# Nanobody edits against a DUF7574 domain-containing protein

The target is a DUF7574 domain-containing protein from unclassified Caudoviricetes.

Target sequence: MALVTKFNYETMTNEAVPGTEDFIAVHDFYGGGYDWSSFHAYYSPSARRFFWYTDSGCSCYGPMESVDSIGDFEVGSREDLIRAWNAWAVVTRDYDVTLDEKISGALEIRRFKEAA

Starting nanobody, numbered sequentially along the chain: EVQLQESGGGLVQAGGSLRLSCAASGSTSRIYRTGWYRQAPGKQREVVAVINAAGKTGYVDSVKGRFTISRDNAKNTVYLQMNSLKPEDTAVYYCNVPIGVTPDDDEWGKGTLVTVSS

The two are predicted to dock like this:
């Protein structure tokens, strides 16, 4: 079952985001309530790359509802992802990411095992 | 945690109308989409209508033009106005909110029975 899905209002079903069918979760952070900010990071075994997407909004829509395909993700190495997480955690407006949360997220990314 | 309570079901003649309500309580600030589903005897539960917090709606083809989903943010309540009811609309109606990114995390109400007699 696909990990990254979105609800399609035309078909009235949850559909896998194209290209993300093999994604494995690396780091998933959500901060806030009505106004929220989120950081979603994955690894693709077939591409051997990390993919991530940041989102923000109000309770108007859920996380990832703006994503249409793998092309909407940032892509890079583990080190690129760590830099992206650290940079994102500093600039969020709707939730102040704590130092402990920032460190924990970076550790999660560093400890992820790409191959079984 | 979110708790959902449906109301408004009952027995109605074909061609009649009913209005269902889904009142949400608890951690309601995280609710971004609410849906009505139904399950007729011997059938799988199916989506009927959805509405998100921005007011975008979706309907299954069999109810388009007859059913209207709406919301009252002040009351944390989502409504399903059901007009021109048919015997085929007979089912237990459930409301649903997604809580996480996977369907297994959804919260469901206990359901309200709608019976449409011919």

Every structure here, and every gain, loss or tie, is computed rather than measured.

## Across the CDR loops

Q: What happens when I31Y+R33W places two aromatic side chains in the binder's CDR1?

A: The variant ranks worse than the starting design. Neither has a reliably modelled position on the target, so there are no contacts to explain the difference.

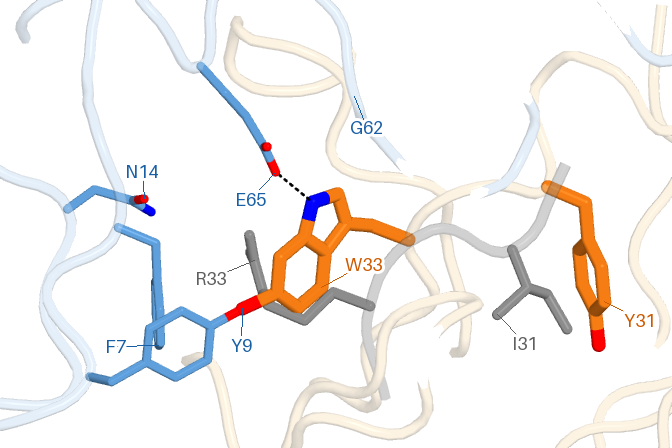
The edits I31Y+R33W near target F7, Y9, N14, G62 and E65, with old side chains in gray, new ones in orange and target residues in blue. Each close-up shows one of several predicted models, with close polar atoms joined by dashes; the discussion ignores those that don't recur across predictions.

Q: How does S29L+V50L, with one leucine in CDR1 and another in CDR2, compare with the start?

A: Its predicted effect is negative. Both edits add hydrophobic bulk, but the binder's placement stays uncertain, and neither can be singled out as the cause.

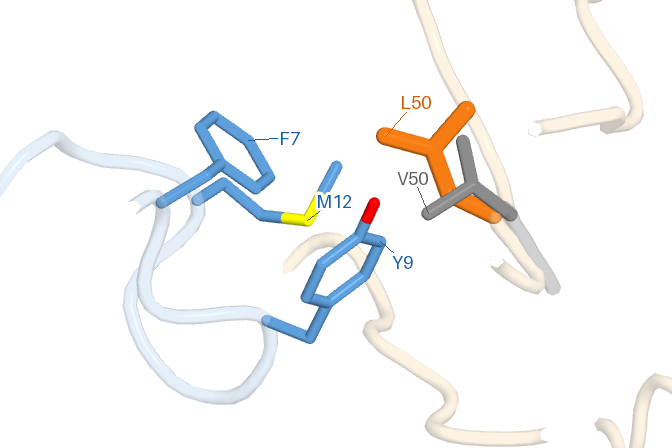
V50L near target F7, Y9 and M12, with the old binder laid onto the new pose.

Q: What about S29R+Y32R+R33Y in CDR1, together with G58N in CDR2?

A: This variant is expected to be a weaker binder than the start. It rearranges the charges and rings of CDR1 and gives position 58 a side chain, without producing a dependable pose from which to read a reason.

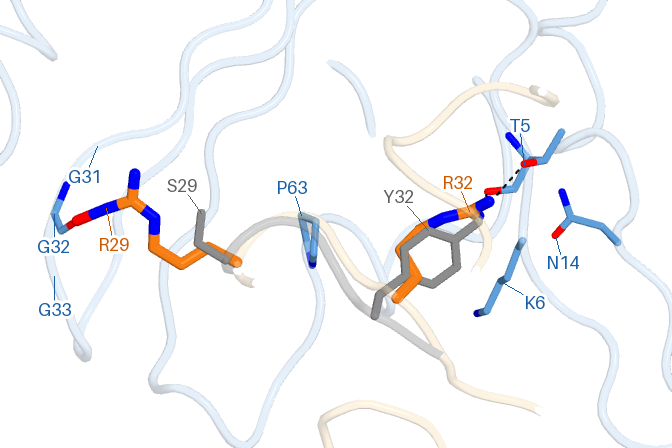
Y32R and S29R near target T5, K6, N14, G31 to G33 and P63, with the old binder laid onto the new pose.

Q: In CDR3, what comes of V101L+P103V?

A: It ranks about level with the start, which remains the best design so far. One nonpolar side chain grows and proline's backbone constraint is lifted, yet how the binder sits is still unresolved.

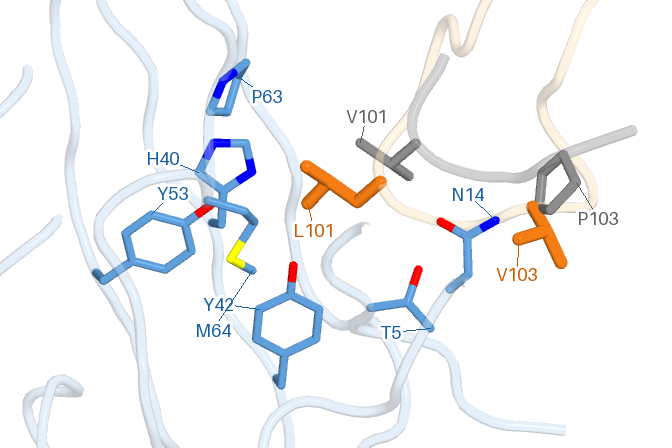
V101L+P103V near target T5, N14, H40, Y42, Y53, P63 and M64.

Q: What does Y59W, a larger aromatic side chain in CDR2, do?

A: Predicted binding is essentially unchanged, and the edit is not kept. With no trustworthy pose before or after, the larger ring cannot be assigned a partner.

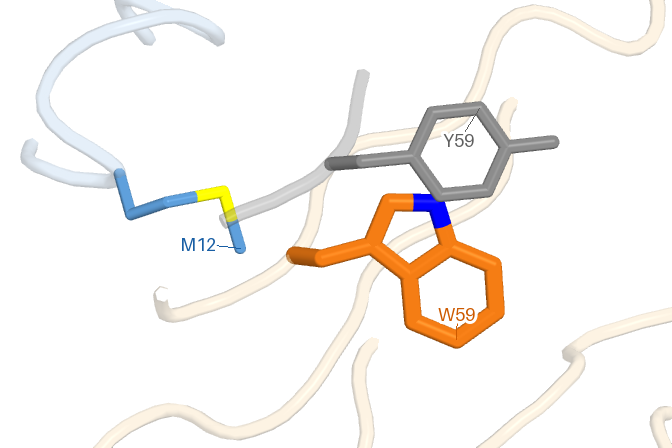
Y59W beside target M12.

Q: How does the binder fare when R30L+R33I replaces both CDR1 arginines with hydrophobic residues?

A: It ranks worse, so the start still stands. The target is rich in acidic residues, and losing two positive charges might matter, but the complex is too uncertain to support that idea with contacts.

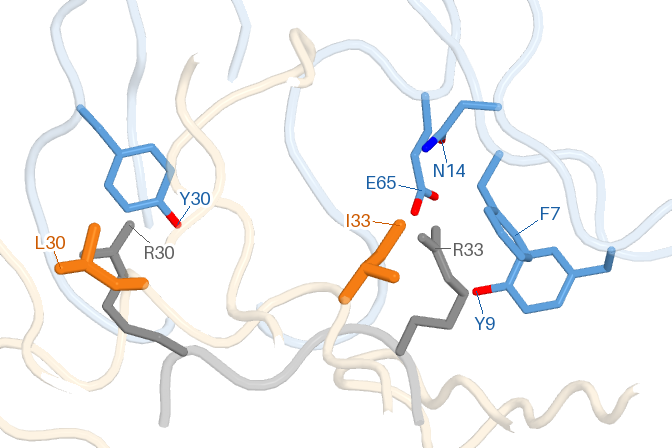
R30L+R33I near target F7, Y9, N14, Y30 and E65.

## CDR3 and the aromatic patches

Q: What is the effect of T102Y in CDR3?

A: The variant ranks better and becomes the best design so far. The binder now has a well-defined pose, in which Y102 rests against target L3, D28 and Y42.

Tyrosine offers a broad ring and a polar tip, a sensible match for a patch that mixes aliphatic, aromatic and acidic side chains. It probably reaches surface that the short threonine could not. Because the edit comes alone, it can take the credit.

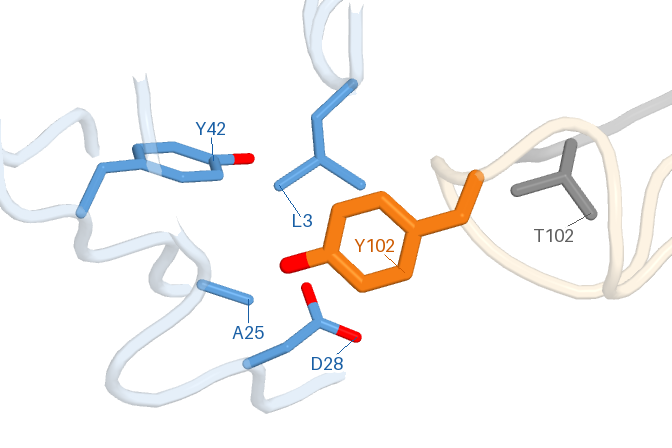
T102Y among target L3, A25, D28 and Y42.

Q: With Y102 in place, what follows from S29R+R30P+Y32F in CDR1 and V50E in CDR2?

A: Predicted binding is stronger, and all four edits are carried forward. In CDR1, the binder's S29 touched target G33 and made a backbone hydrogen bond to target S59, while its R30 lay against target Y30. Now R29 takes over target Y30, and P30 meets target G33, Y34 and S59. The binder's F32 keeps the tyrosine's contacts with target Y61, G62 and P63 and adds target Y30 and W36.

In CDR2, E50 has the same partners as the valine did: target F7, Y9 and M12. In CDR3, V101 moves from target P63 and M64 to target D28, and Y102 loses target Y42.

A ring without a hydroxyl plausibly suits the aromatic surroundings of position 32, and proline may stiffen the loop. These are inferences, since no edit is tested separately.

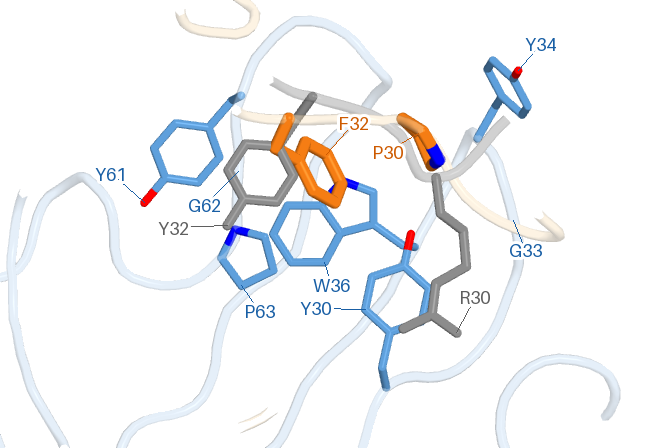
Y32F and R30P among target Y30, G33, Y34, W36, Y61, G62 and P63.

Q: How does F32I+E50R+G58M+V101Y, which touches all three CDRs, turn out?

A: It ranks far worse, and the pose is no longer dependable. The edits remove the F32 ring from its cluster around target W36 and Y61, reverse the charge next to target F7, Y9 and M12, and enlarge the side chain facing target D28. They also put methionine where the binder's G58 only grazed target Y9 and M12. Any of these could contribute, and none is kept.

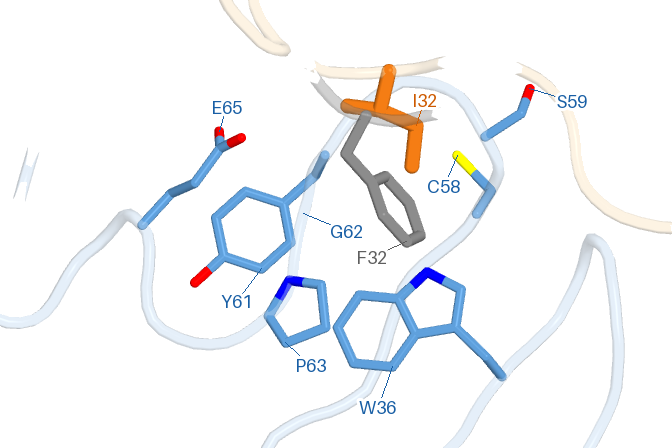
F32I near target W36, C58, S59, Y61, G62, P63 and E65, with the variant laid onto the earlier design's pose.

## CDR2 and the target's loops

Q: What does A54G+D106E, one edit in CDR2 and one in CDR3, achieve?

A: The predicted effect is positive, making this the best design so far. Position 54 only brushes target C60 as either alanine or glycine, and position 106 has no lasting target contact with either acid.

The differences appear elsewhere in CDR3: V101 shifts from target D28 to H40, Y102 firms up against target D28, and P103 gains target L3. A subtle reseating of the binder may be responsible, but the edited residues' own contacts do not explain the gain.

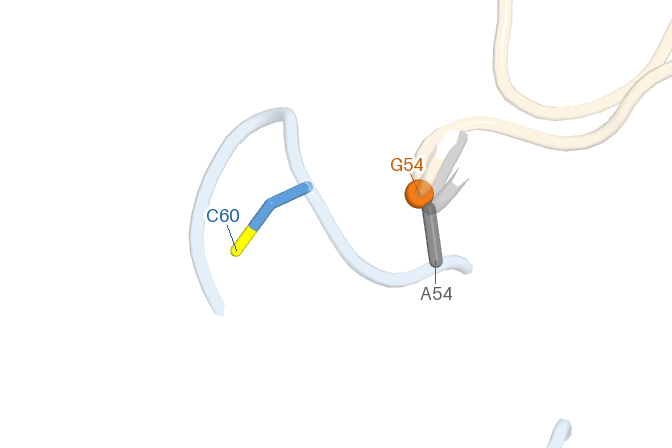
A54G beside target C60.

Q: What happens with G58L alone in CDR2?

A: Predicted binding is much weaker, and the binder loses its defined placement. G58 had only marginal contact with target Y9 and M12, but light contact need not mean spare room. Leucine may crowd those residues, or the binder's backbone may need a shape that glycine adopts most easily. The glycine stays.

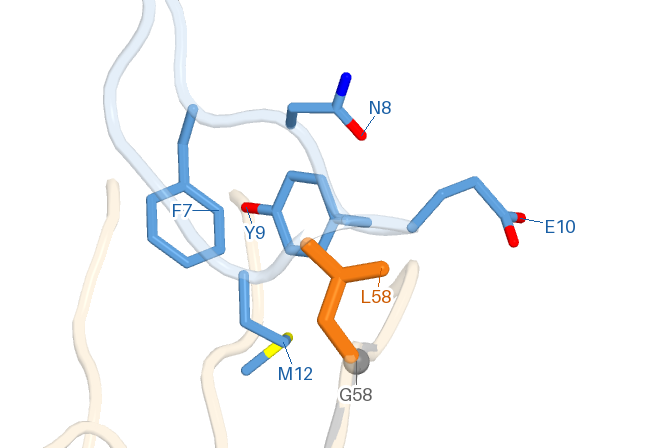
G58L near target F7, N8, Y9, E10 and M12, with the variant laid onto the earlier design's pose.

Q: How do R29W in CDR1 and A53M in CDR2 fare as the pair R29W+A53M?

A: The variant ranks far worse and has no reliable pose. Before, the binder's R29 lay against target Y30, and its small A53 sat against target C60. Tryptophan gives up a flexible, charged side chain of a kind that pairs well with aromatic rings, while methionine may be too long for the space beside C60. The two effects cannot be separated, and both edits are dropped.

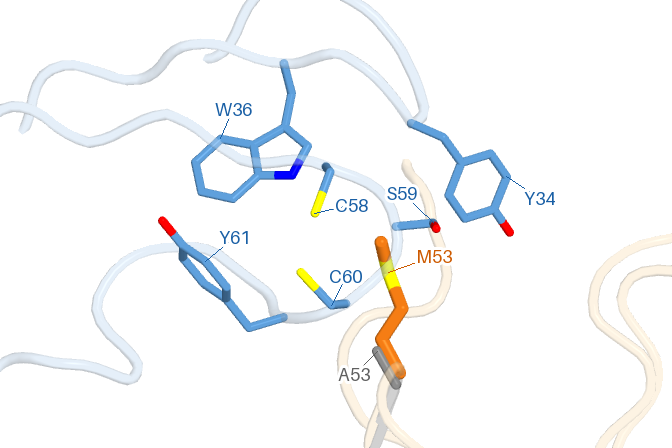
A53M near target Y34, W36, C58, S59, C60 and Y61.

## Position 101 and the neighbouring loops

Q: What does V101S do in CDR3?

A: The variant is expected to be a stronger binder, and it replaces the best design so far. Valine leaned on target H40, whereas serine forms a hydrogen bond with target D28. A carboxylate is a good acceptor for a hydroxyl, and valine has nothing comparable to offer it. This single edit suggests that a small donor suits the site better than nonpolar contact does.

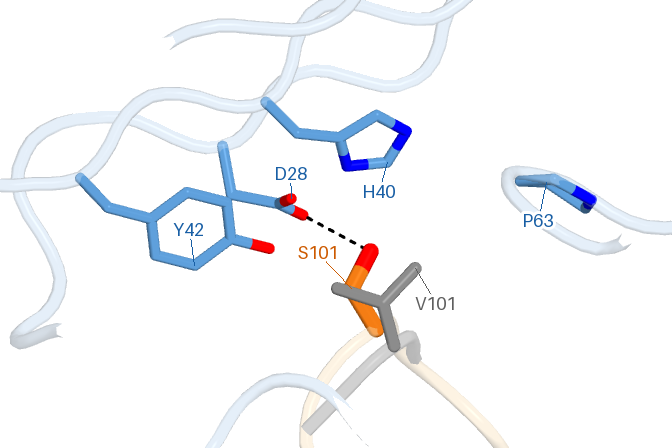
V101S among target D28, H40, Y42 and P63.

Q: What is the result of T57I+S101N, in CDR2 and CDR3 respectively?

A: There is no clear predicted change, so the S101 design is retained. The binder's N101 hydrogen bonds with and lies against both target D28 and H40, where serine bonded only to D28. I57 skims target Y9 just as threonine did. Elsewhere, the binder's F32 gains target S59 and its A53 loses target Y61.

Extra contacts do not guarantee a better rank. Burying a larger polar group may cost what its bonds return, or the two edits may offset each other.

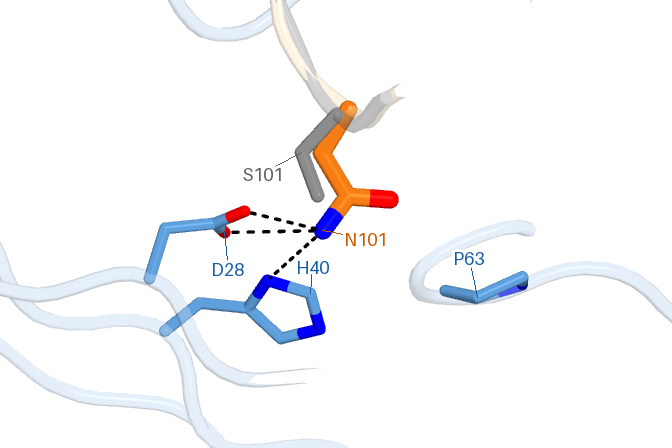
S101N among target D28, H40 and P63.

Q: What follows when R29I+G54V puts branched side chains in CDR1 and CDR2?

A: The predicted effect is strongly negative, with the pose becoming uncertain, and neither edit is kept. Isoleucine removes the arginine that rested on target Y30. Valine adds bulk where the binder's G54 just reached target C60, and it restricts the backbone.

Like R29W+A53M, this variant both replaces R29 and enlarges a residue near C60. Either change could underlie the two losses.

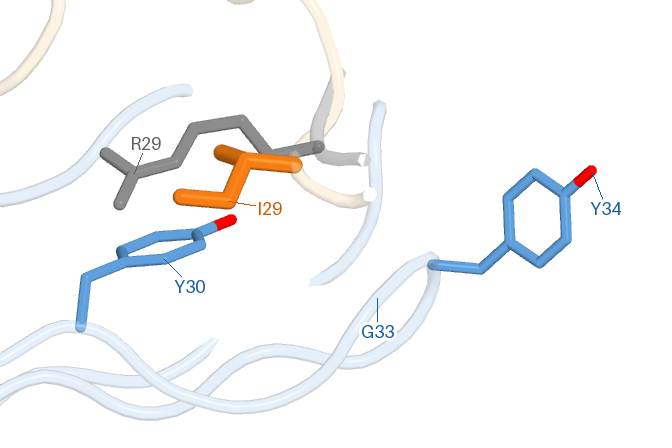
R29I near target Y30, G33 and Y34.

Q: How does T57N+Y59L, on either side of the binder's G58 in CDR2, compare?

A: It ranks better, and both edits are carried forward. Position 57 stays in faint contact with target Y9, and position 59 with target M12. The only contact change is that the binder's A53 loses target Y61, so the contacts do not account for the improvement. An effect on the shape of CDR2 is possible but unproven.

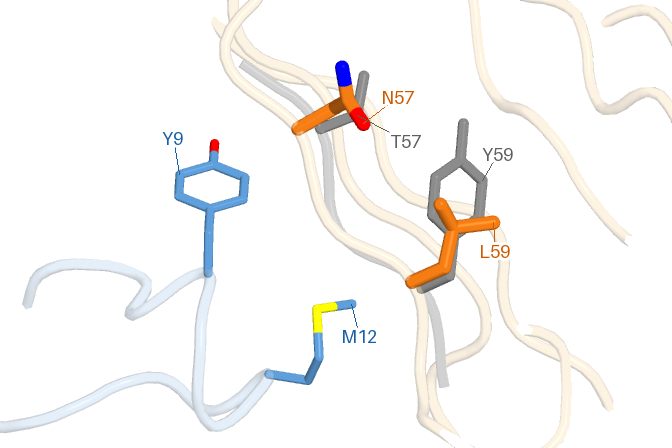
T57N+Y59L near target Y9 and M12.

Q: What about F32T+N52M+A53V+P103V, spread over the three CDRs?

A: This variant is expected to be a much weaker binder, and its placement is unresolved. The binder's F32 had touched target Y30, W36, S59, Y61, G62 and P63, a surface threonine is too small to cover. Its A53 sat against target C60, P103 against target L3, and N52 at the fringe of target Y9 and E65.

Losing the ring is a plausible cause, in keeping with the F32I variant, but the other three edits could share the blame. None is kept.

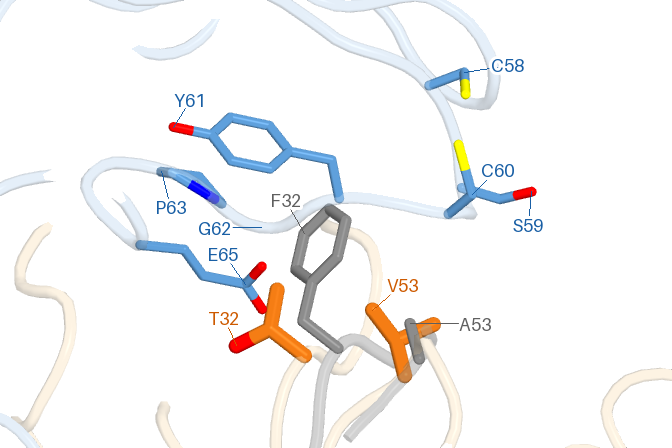
F32T and A53V near target C58, S59, C60, Y61, G62, P63 and E65.

Q: What does G58R, a long, charged side chain in CDR2, do on its own?

A: It ranks far worse, leaving no dependable pose, and is not adopted. Arginine replaces the glycine at the edge of target Y9 and M12 and fares much as leucine did. Since both a charged and a hydrophobic residue are poorly tolerated, limited space or backbone geometry is a likelier reason than polarity. The poorer variants containing G58N and G58M fit this reading, though they carried other edits.

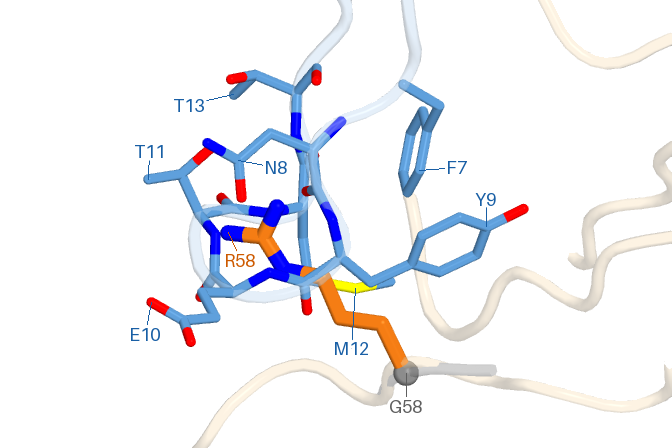
G58R near target F7, N8, Y9, E10, T11, M12 and T13, with the variant laid onto the earlier design's pose.

## What the target wants from a binder

The best design overall carries S29R+R30P+Y32F+V50E+A54G+T57N+Y59L+V101S+T102Y+D106E. It ranks far better than the start, and its interface is predicted with confidence.

Final sequence: EVQLQESGGGLVQAGGSLRLSCAASGSTRPIFRTGWYRQAPGKQREVVAEINAGGKNGLVDSVKGRFTISRDNAKNTVYLQMNSLKPEDTAVYYCNVPIGSYPDDEEWGKGTLVTVSS

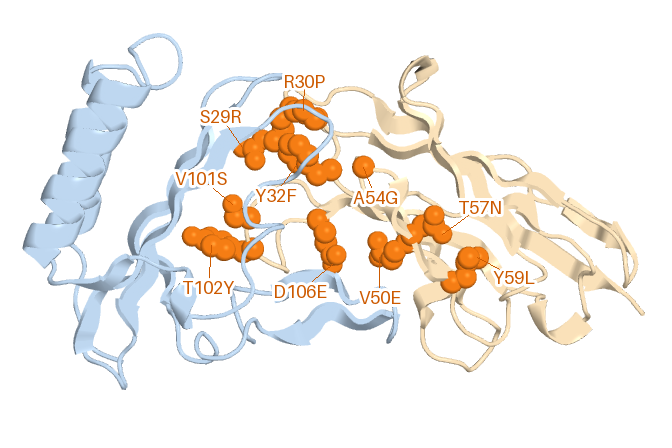
The whole final complex, with the target in pale blue, the binder in pale orange and side chains that differ from the start as orange spheres.

In CDR3, the predictions favor tyrosine at 102, covering target L3, A25 and D28, and a small hydrogen bond donor at 101 facing target D28. Each is supported by a single edit. The binder's P103 adds contact with target L3.

In CDR1, they favor phenylalanine at 32, set among target Y30, W36, S59 and Y61 to P63. Beside it, arginine at 29 meets target Y30, and proline at 30 meets target G33, Y34 and S59. The evidence for these comes only from combined edits.

The target's F7, Y9 and M12 form a further patch. The binder's E50 touches all three, R33 reaches F7, K56 reaches Y9, and framework V47 and V60 reach M12. Long charged side chains can evidently take part in packing here. The retained N57, L59 and E106 have no clear contact role.

The predictions most clearly disfavor replacing the binder's glycine at 58. More tentatively, they favor keeping positions 53 and 54 small beside target C60, and they argue against removing the ring at 32 or exchanging the arginine at 29 for a hydrophobic residue.